Mutations in a nanobody designed against enolase

The target was a eukaryotic enolase, possibly a single domain of it: MTIQKVHAREIVDSRGNPTVEVEITTDKGMFRSAVPSGASTGAHEACELRDDDKSRYCGKGCLQAVKNVNTIIAPGLIGKDELKQAELDKMMCDLDGTKNKSKLGANAILGCSMAISKAAAARRGIPLYKYIA

The starting nanobody, numbered sequentially along its chain, was: QVQLQESGGGLVQAGGSLRLSCAASGSTSGIARTDWDRQAPGKQRELVATIFFNDNTHYADSVKGRFTISRDNAKNTVYLQMNSLKPEDTAVYYCNAKALTSSGRVEEYWGQGTQVTVSS

Co-folded model of the target and the binder:
Amino acid sequence: MTIQKVHAREIVDSRGNPTVEVEITTDKGMFRSAVPSGASTGAHEACELRDDDKSRYCGKGCLQAVKNVNTIIAPGLIGKDELKQAELDKMMCDLDGTKNKSKLGANAILGCSMAISKAAAARRGIPLYKYIA
Amino acid sequence: QVQLQESGGGLVQAGGSLRLSCAASGSTSGIARTDWDRQAPGKQRELVATIFFNDNTHYADSVKGRFTISRDNAKNTVYLQMNSLKPEDTAVYYCNAKALTSSGRVEEYWGQGTQVTVSS
């Protein structure tokens, strides 16, 4: 049993800011995770990837991060076991190659990581909070 | 297996330009990202520029506005256009590729480097 599909899109969060939503499909269903505002930028200087296109969301758009998920990260996730969280997180971080995730975007990586966790919890048949504990 | 071959280095006066090439051969279909790094004598290797397979690019602050990374897929070649060169840009420039294997691991490949010398 493996990840069948990975898809990201730009959405607007509850504060009106654009963010990344990642959707992962397995035989257990579809698992979506939207990156919370600021969750990818904590004390470790993680770097959200923003488009800096002033014509969209005052430069705060995240279509580059969405593109990074759909065209760079997703090919590495498809066919993989969602229970292998550490391996998949390592693959994404190795592709980025930075401590602050500034190349692929901390938002791109976190969105994928959270969606993987939701899919894995569903495969184990337990609530997410127990899976990540 | 991926092999990387850099070319285009040399001696140039300050304010001049050079274009470096990184030609990839072998099993190149898995390459997700290509970097240019540089190492000056007695200094640590530093990332200069990155291009991802999706054409997203990133640059070190010291080269923004002066250097441009690009890719020609037909030639399996990544370029670094270096303009407004300064003596501080003197270094060996290395091409680096990160590739996804069928097992889902990321493998890293390095070229042998090309010398760039910028005289004042």

All structures and binding effects here were predicted by computation, and none was measured in an experiment.

Round 1 made N54F in the binder's CDR2. Asn54 had hydrogen-bonded to target Asn68 and Thr71, made a backbone hydrogen bond with Lys67, and rested against Lys67 and Ile72. The mutant was predicted to bind less avidly than the parent sequence, the best design so far. It had no reliable pose, perhaps because a phenyl ring cannot replace the amide's hydrogen bonds.

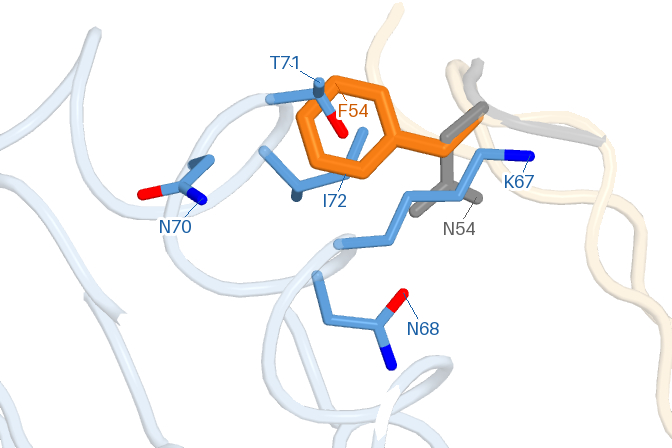
N54F overlaid on the parent pose near target Lys67, Asn68, Thr71 and Ile72, with the old side chain gray, the new one orange and target residues blue. Here and below, any dashes link polar atoms that lie close in one sampled model; only those that persist from model to model count as bonds in the text.

Round 2 tried a smaller hydrophobe, V for N, at the same hydrogen-bonding position. With N54V, predicted binding went down. The pose was again uncertain, suggesting that the trouble lay in lost polarity more than added bulk.

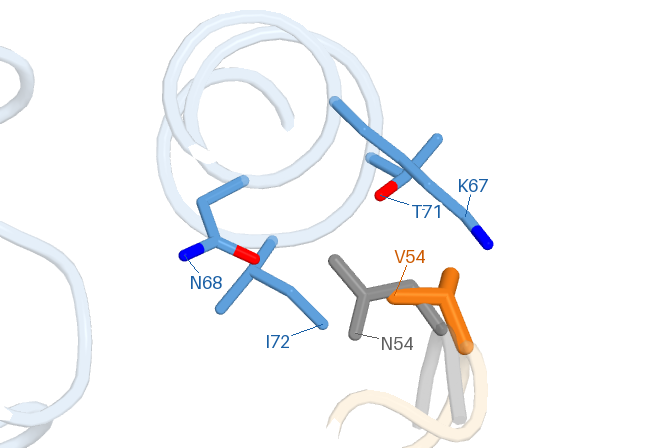
N54V overlaid on the parent pose near target Lys67, Asn68, Thr71 and Ile72.

Round 3 combined N56L and H58Q in CDR2. Asn56 had hydrogen-bonded to target Asn68, while His58 lay against target Lys103 and hydrogen-bonded to its backbone. The modelled association seemed to deteriorate. No dependable pose emerged, and neither mutation could be blamed individually.

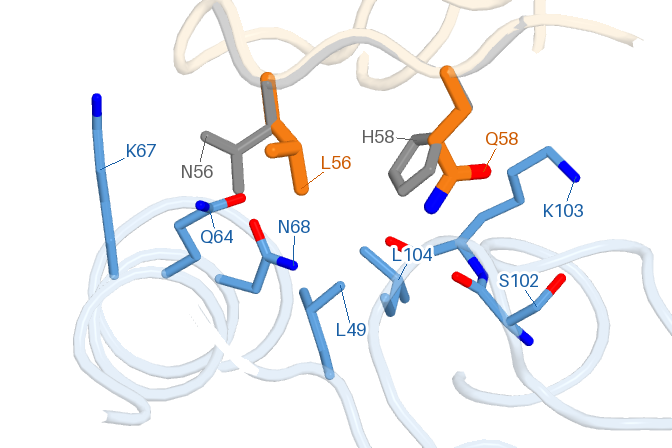
N56L and H58Q overlaid on the parent pose near target Gln64, Asn68 and Lys103.

Round 4 paired H58E, at the contact with target Lys103, with V106W in CDR3, where valine had packed against target Asp94 and Leu95. The parent sequence was predicted to remain the better binder. The mutant could not be placed with confidence. Either the new charge or the bulky indole might have been responsible.

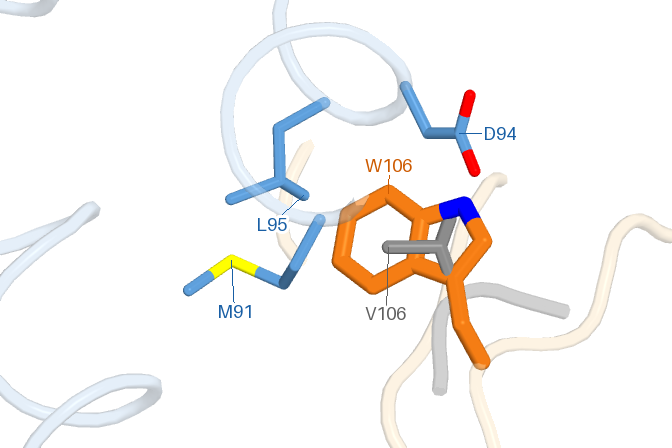
V106W overlaid on the parent pose near target Met91, Asp94 and Leu95.

Round 5 made N56R, replacing the amide that bonded to target Asn68. This reduced predicted binding and left the pose unresolved. A long cationic side chain may have been a poor match for a surface bearing target Lys67 and Lys103.

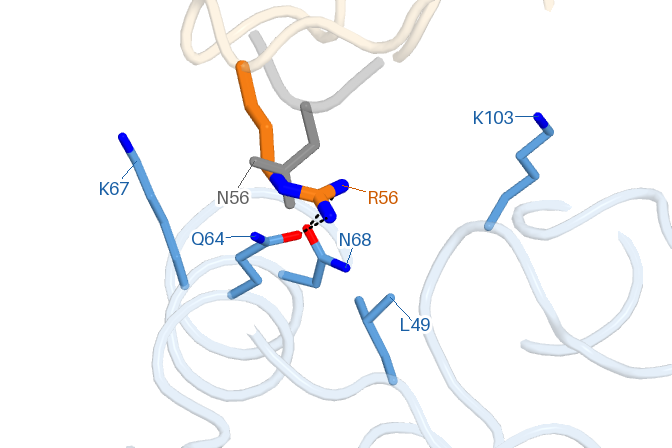
N56R near target Gln64, Lys67, Asn68 and Lys103.

Round 6 made N54E at the binder's contact with target Lys67, Asn68, Thr71 and Ile72. The mutant underperformed the parent sequence in the prediction and had no trustworthy pose. Glutamate is polar, but it is longer than asparagine and cannot donate a side-chain hydrogen bond, so this site seemed to favor the short, neutral amide.

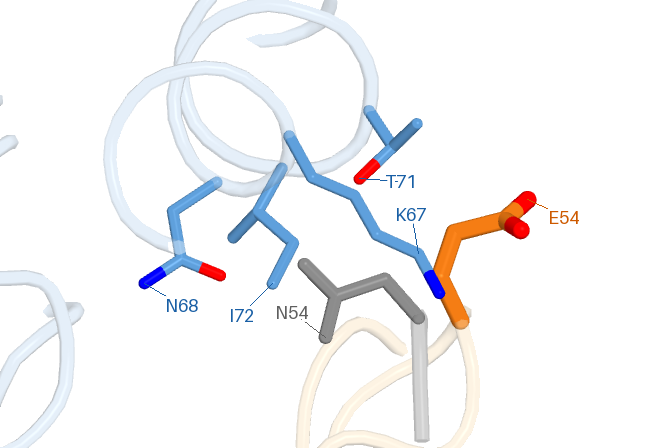
N54E near target Lys67, Asn68, Thr71 and Ile72.

Round 7 made F52Y in CDR2, adding a hydroxyl to a ring that had packed against target Lys103 and Leu104. The mutant was expected to bind less avidly than the parent sequence. Its placement was uncertain, but a polar group may have been costly in this largely nonpolar contact.

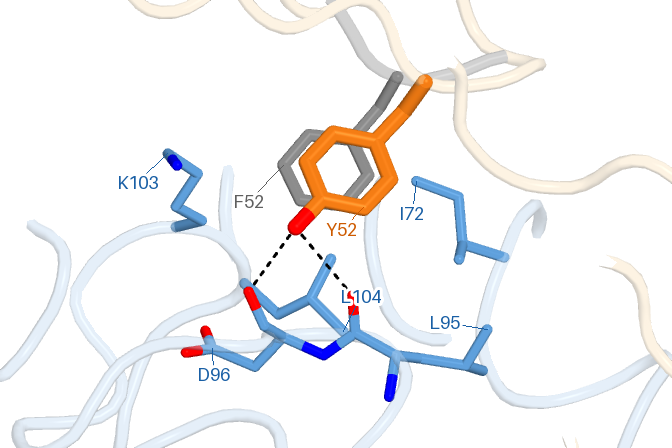
F52Y near target Ile72, Leu95, Lys103 and Leu104.

Round 8 made H58L, removing the imidazole that lay on target Lys103 and bonded to its backbone. Computed binding went down, with no convincing pose. A branched side chain perhaps covered the lysine less well than a flat ring.

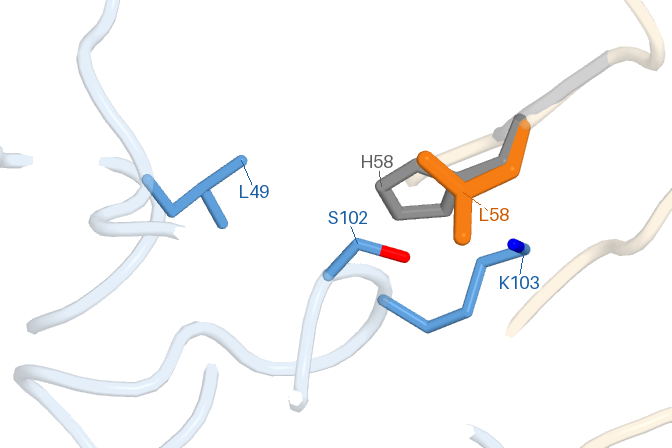
H58L overlaid on the parent pose near target Ser102 and Lys103.

Round 9 made H58Y, offering target Lys103 a larger ring in place of the histidine. The predicted association seemed to weaken, and no pose was well supported. A ring alone was apparently insufficient here, possibly because the hydroxyl added too much length.

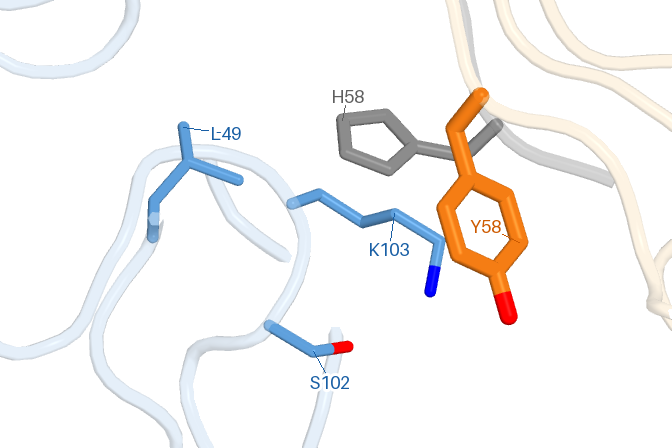
H58Y near target Leu49, Ser102 and Lys103.

Round 10 made F53S in CDR2, where phenylalanine had packed against target Ile72. The parent sequence was outperformed by a large predicted margin, and F53S was carried forward. Ser53 only grazed Ile72, so the contacts did not explain the gain. The phenyl ring may have hindered the seating of the loop.

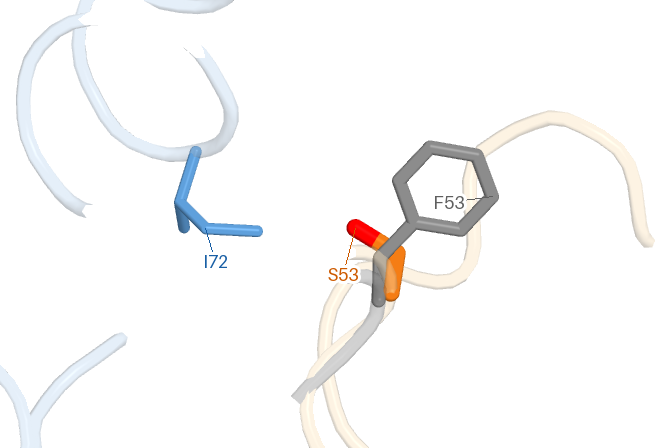
F53S beside target Ile72.

Round 11 combined N56L with K98R in CDR3. Asn56 had bonded to target Asn68, and Lys98 had only brushed target Asp94 and Leu95. The pair boosted predicted binding, and both mutations joined the parent sequence. Leu56 packed against target Gln64, and Arg98 hydrogen-bonded to the backbone of target Asp94. Binder Asn54 lost its contacts with target Lys67, and binder Arg33 came near the like charge of target Lys103. The new contacts presumably outweighed these costs, although neither mutation was tested alone.

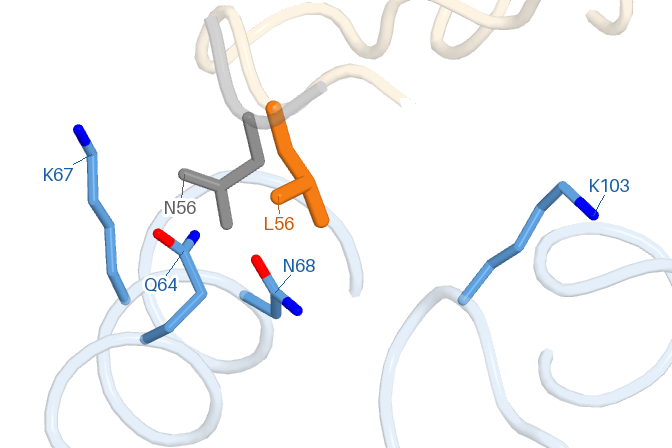
N56L near target Gln64, Lys67, Asn68 and Lys103.

Round 12 made S53R, replacing a serine in faint contact with target Thr71 and Ile72. The mutant was predicted to perform like the parent sequence, which was retained. Arg53 packed against target Ile72 and binder Leu100 gained contact with target Pro75, without a net benefit. Position 53 apparently had room for a long, flexible, polar side chain.

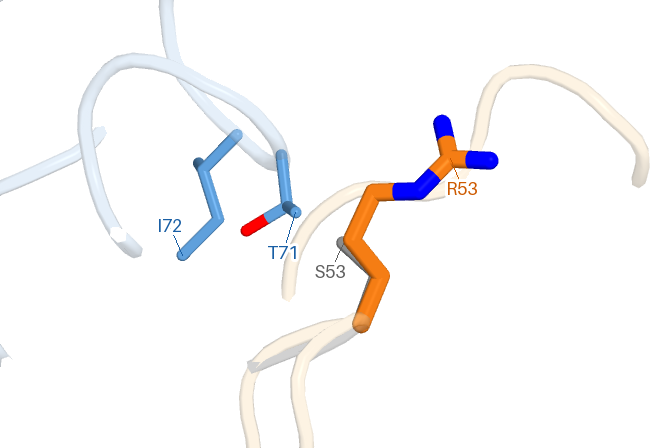
S53R near target Thr71 and Ile72.

Round 13 combined S53L with the reversion L56N. Ser53 had skimmed target Thr71 and Ile72, and Leu56 had rested on target Gln64. The mutant was expected to bind less avidly than the parent sequence. Leu53 hardly reached Ile72. Asn56 regained its bond to target Asn68, binder Asn54 recovered its contacts with target Lys67, and binder Arg33 was no longer close to target Lys103. Restoring these features was not enough, but the loss could have come from either mutation.

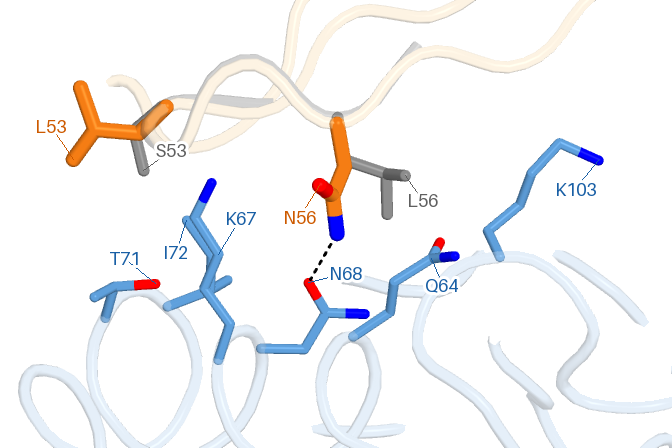
S53L and L56N near target Gln64, Lys67, Asn68, Thr71 and Ile72.

Round 14 made H58E alone, where histidine still lay against target Lys103 and bonded to its backbone. Predicted binding went down sharply. Glu58 nevertheless packed against Lys103 and formed a salt bridge with it, and binder Arg33 also packed against that lysine. The ion pair may not have repaid the loss of the ring and the cost of stripping water from a carboxylate.

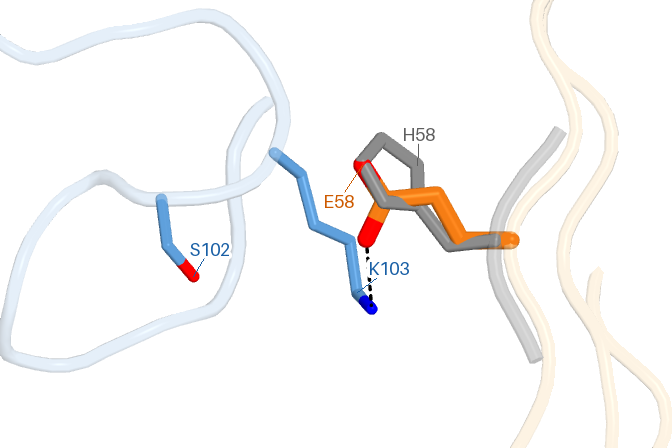
H58E near target Ser102 and Lys103.

Round 15 made S102Y in CDR3, where the binder's serine had made only glancing contact with target Lys80. The modelled association seemed to deteriorate. Tyr102 came no better than a glancing contact with Lys80 itself, so the contacts offered no explanation.

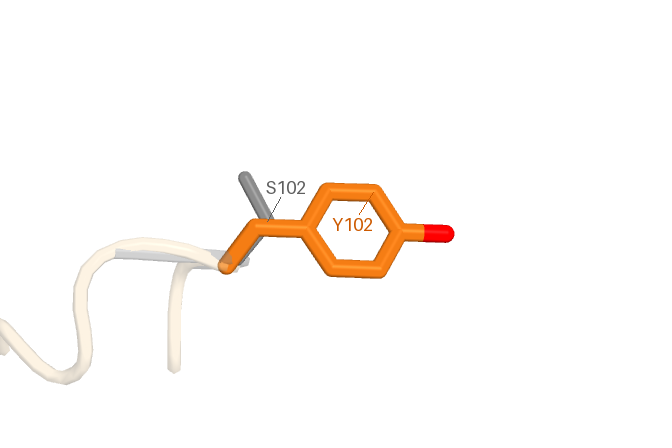
S102Y, with no target residue close enough to be drawn.

Round 16 made F52H, changing a ring that packed against target Ile72, Lys103 and Leu104. The parent sequence was predicted to be by far the better binder, and the mutant had no credible pose. As with tyrosine, a more polar ring seemed ill suited to this hydrocarbon surface.

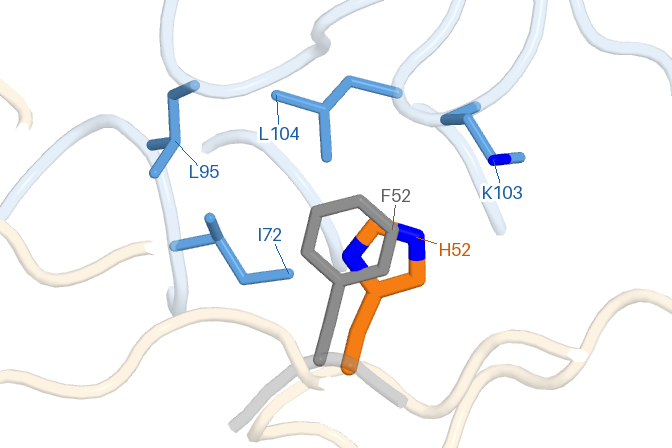
F52H near target Ile72, Leu95, Lys103 and Leu104.

Round 17 made H58F at the histidine that packed on target Lys103 and hydrogen-bonded to its backbone. This boosted predicted binding and was kept. Phe58 retained the packing without the hydrogen bond, which was therefore dispensable. A plain aromatic face probably suited the lysine's long aliphatic stem. The contrast with tyrosine might reflect its hydroxyl, though H58Y had been tested in an earlier parent sequence.

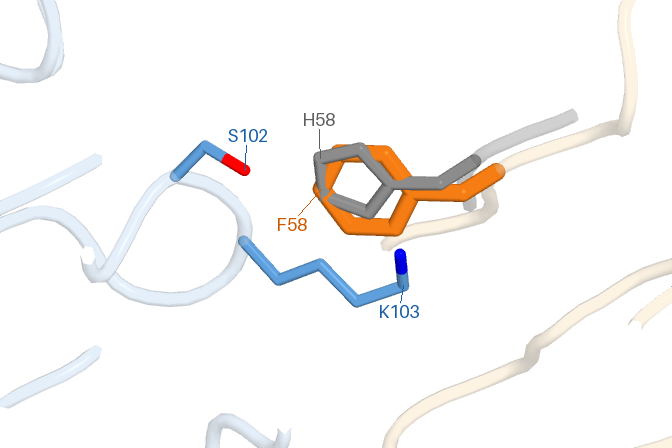
H58F near target Ser102 and Lys103.

The best design carried F53S, N56L, H58F and K98R. It had a confidently modelled interface and was predicted to bind far better than the starting nanobody.

Its sequence was: QVQLQESGGGLVQAGGSLRLSCAASGSTSGIARTDWDRQAPGKQRELVATIFSNDLTFYADSVKGRFTISRDNAKNTVYLQMNSLKPEDTAVYYCNARALTSSGRVEEYWGQGTQVTVSS

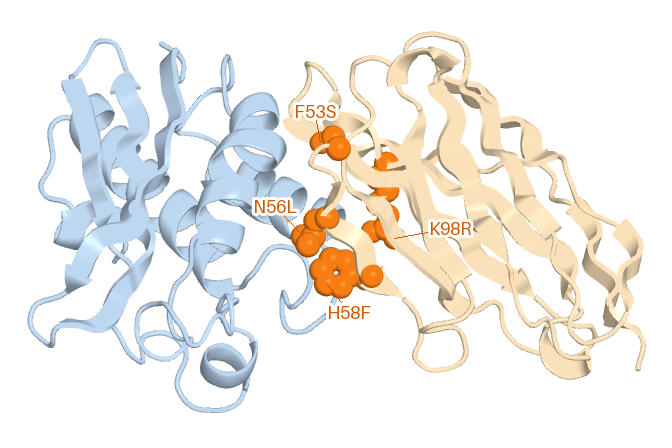
The final complex, with enolase in pale blue, the nanobody in pale orange and the mutated side chains as orange spheres.

For this target, the predictions favored phenylalanines at binder positions 52 and 58, both against target Lys103, with Phe52 also covering Ile72 and Leu104. They favored asparagine at 54, bonded to target Asn68 and Thr71, and a polar residue at 53, where serine and arginine did about equally well. Leu56 against target Gln64 and Arg98 bonded to the backbone of target Asp94 were favored as a pair. The rest of the interface included binder Arg33, bonded to the backbone of target Leu95 and Asp96, and the nonpolar Ala32, Leu100 and Val106 around target Met91 and Leu95, although none of these was varied alone.

The predictions disfavored polar rings at binder position 52, phenylalanine at 53, hydrophobes or glutamate at 54, arginine at 56 and tyrosine at 102. At 58 they disfavored leucine, tyrosine and especially glutamate, even though it formed a salt bridge with the target's lysine.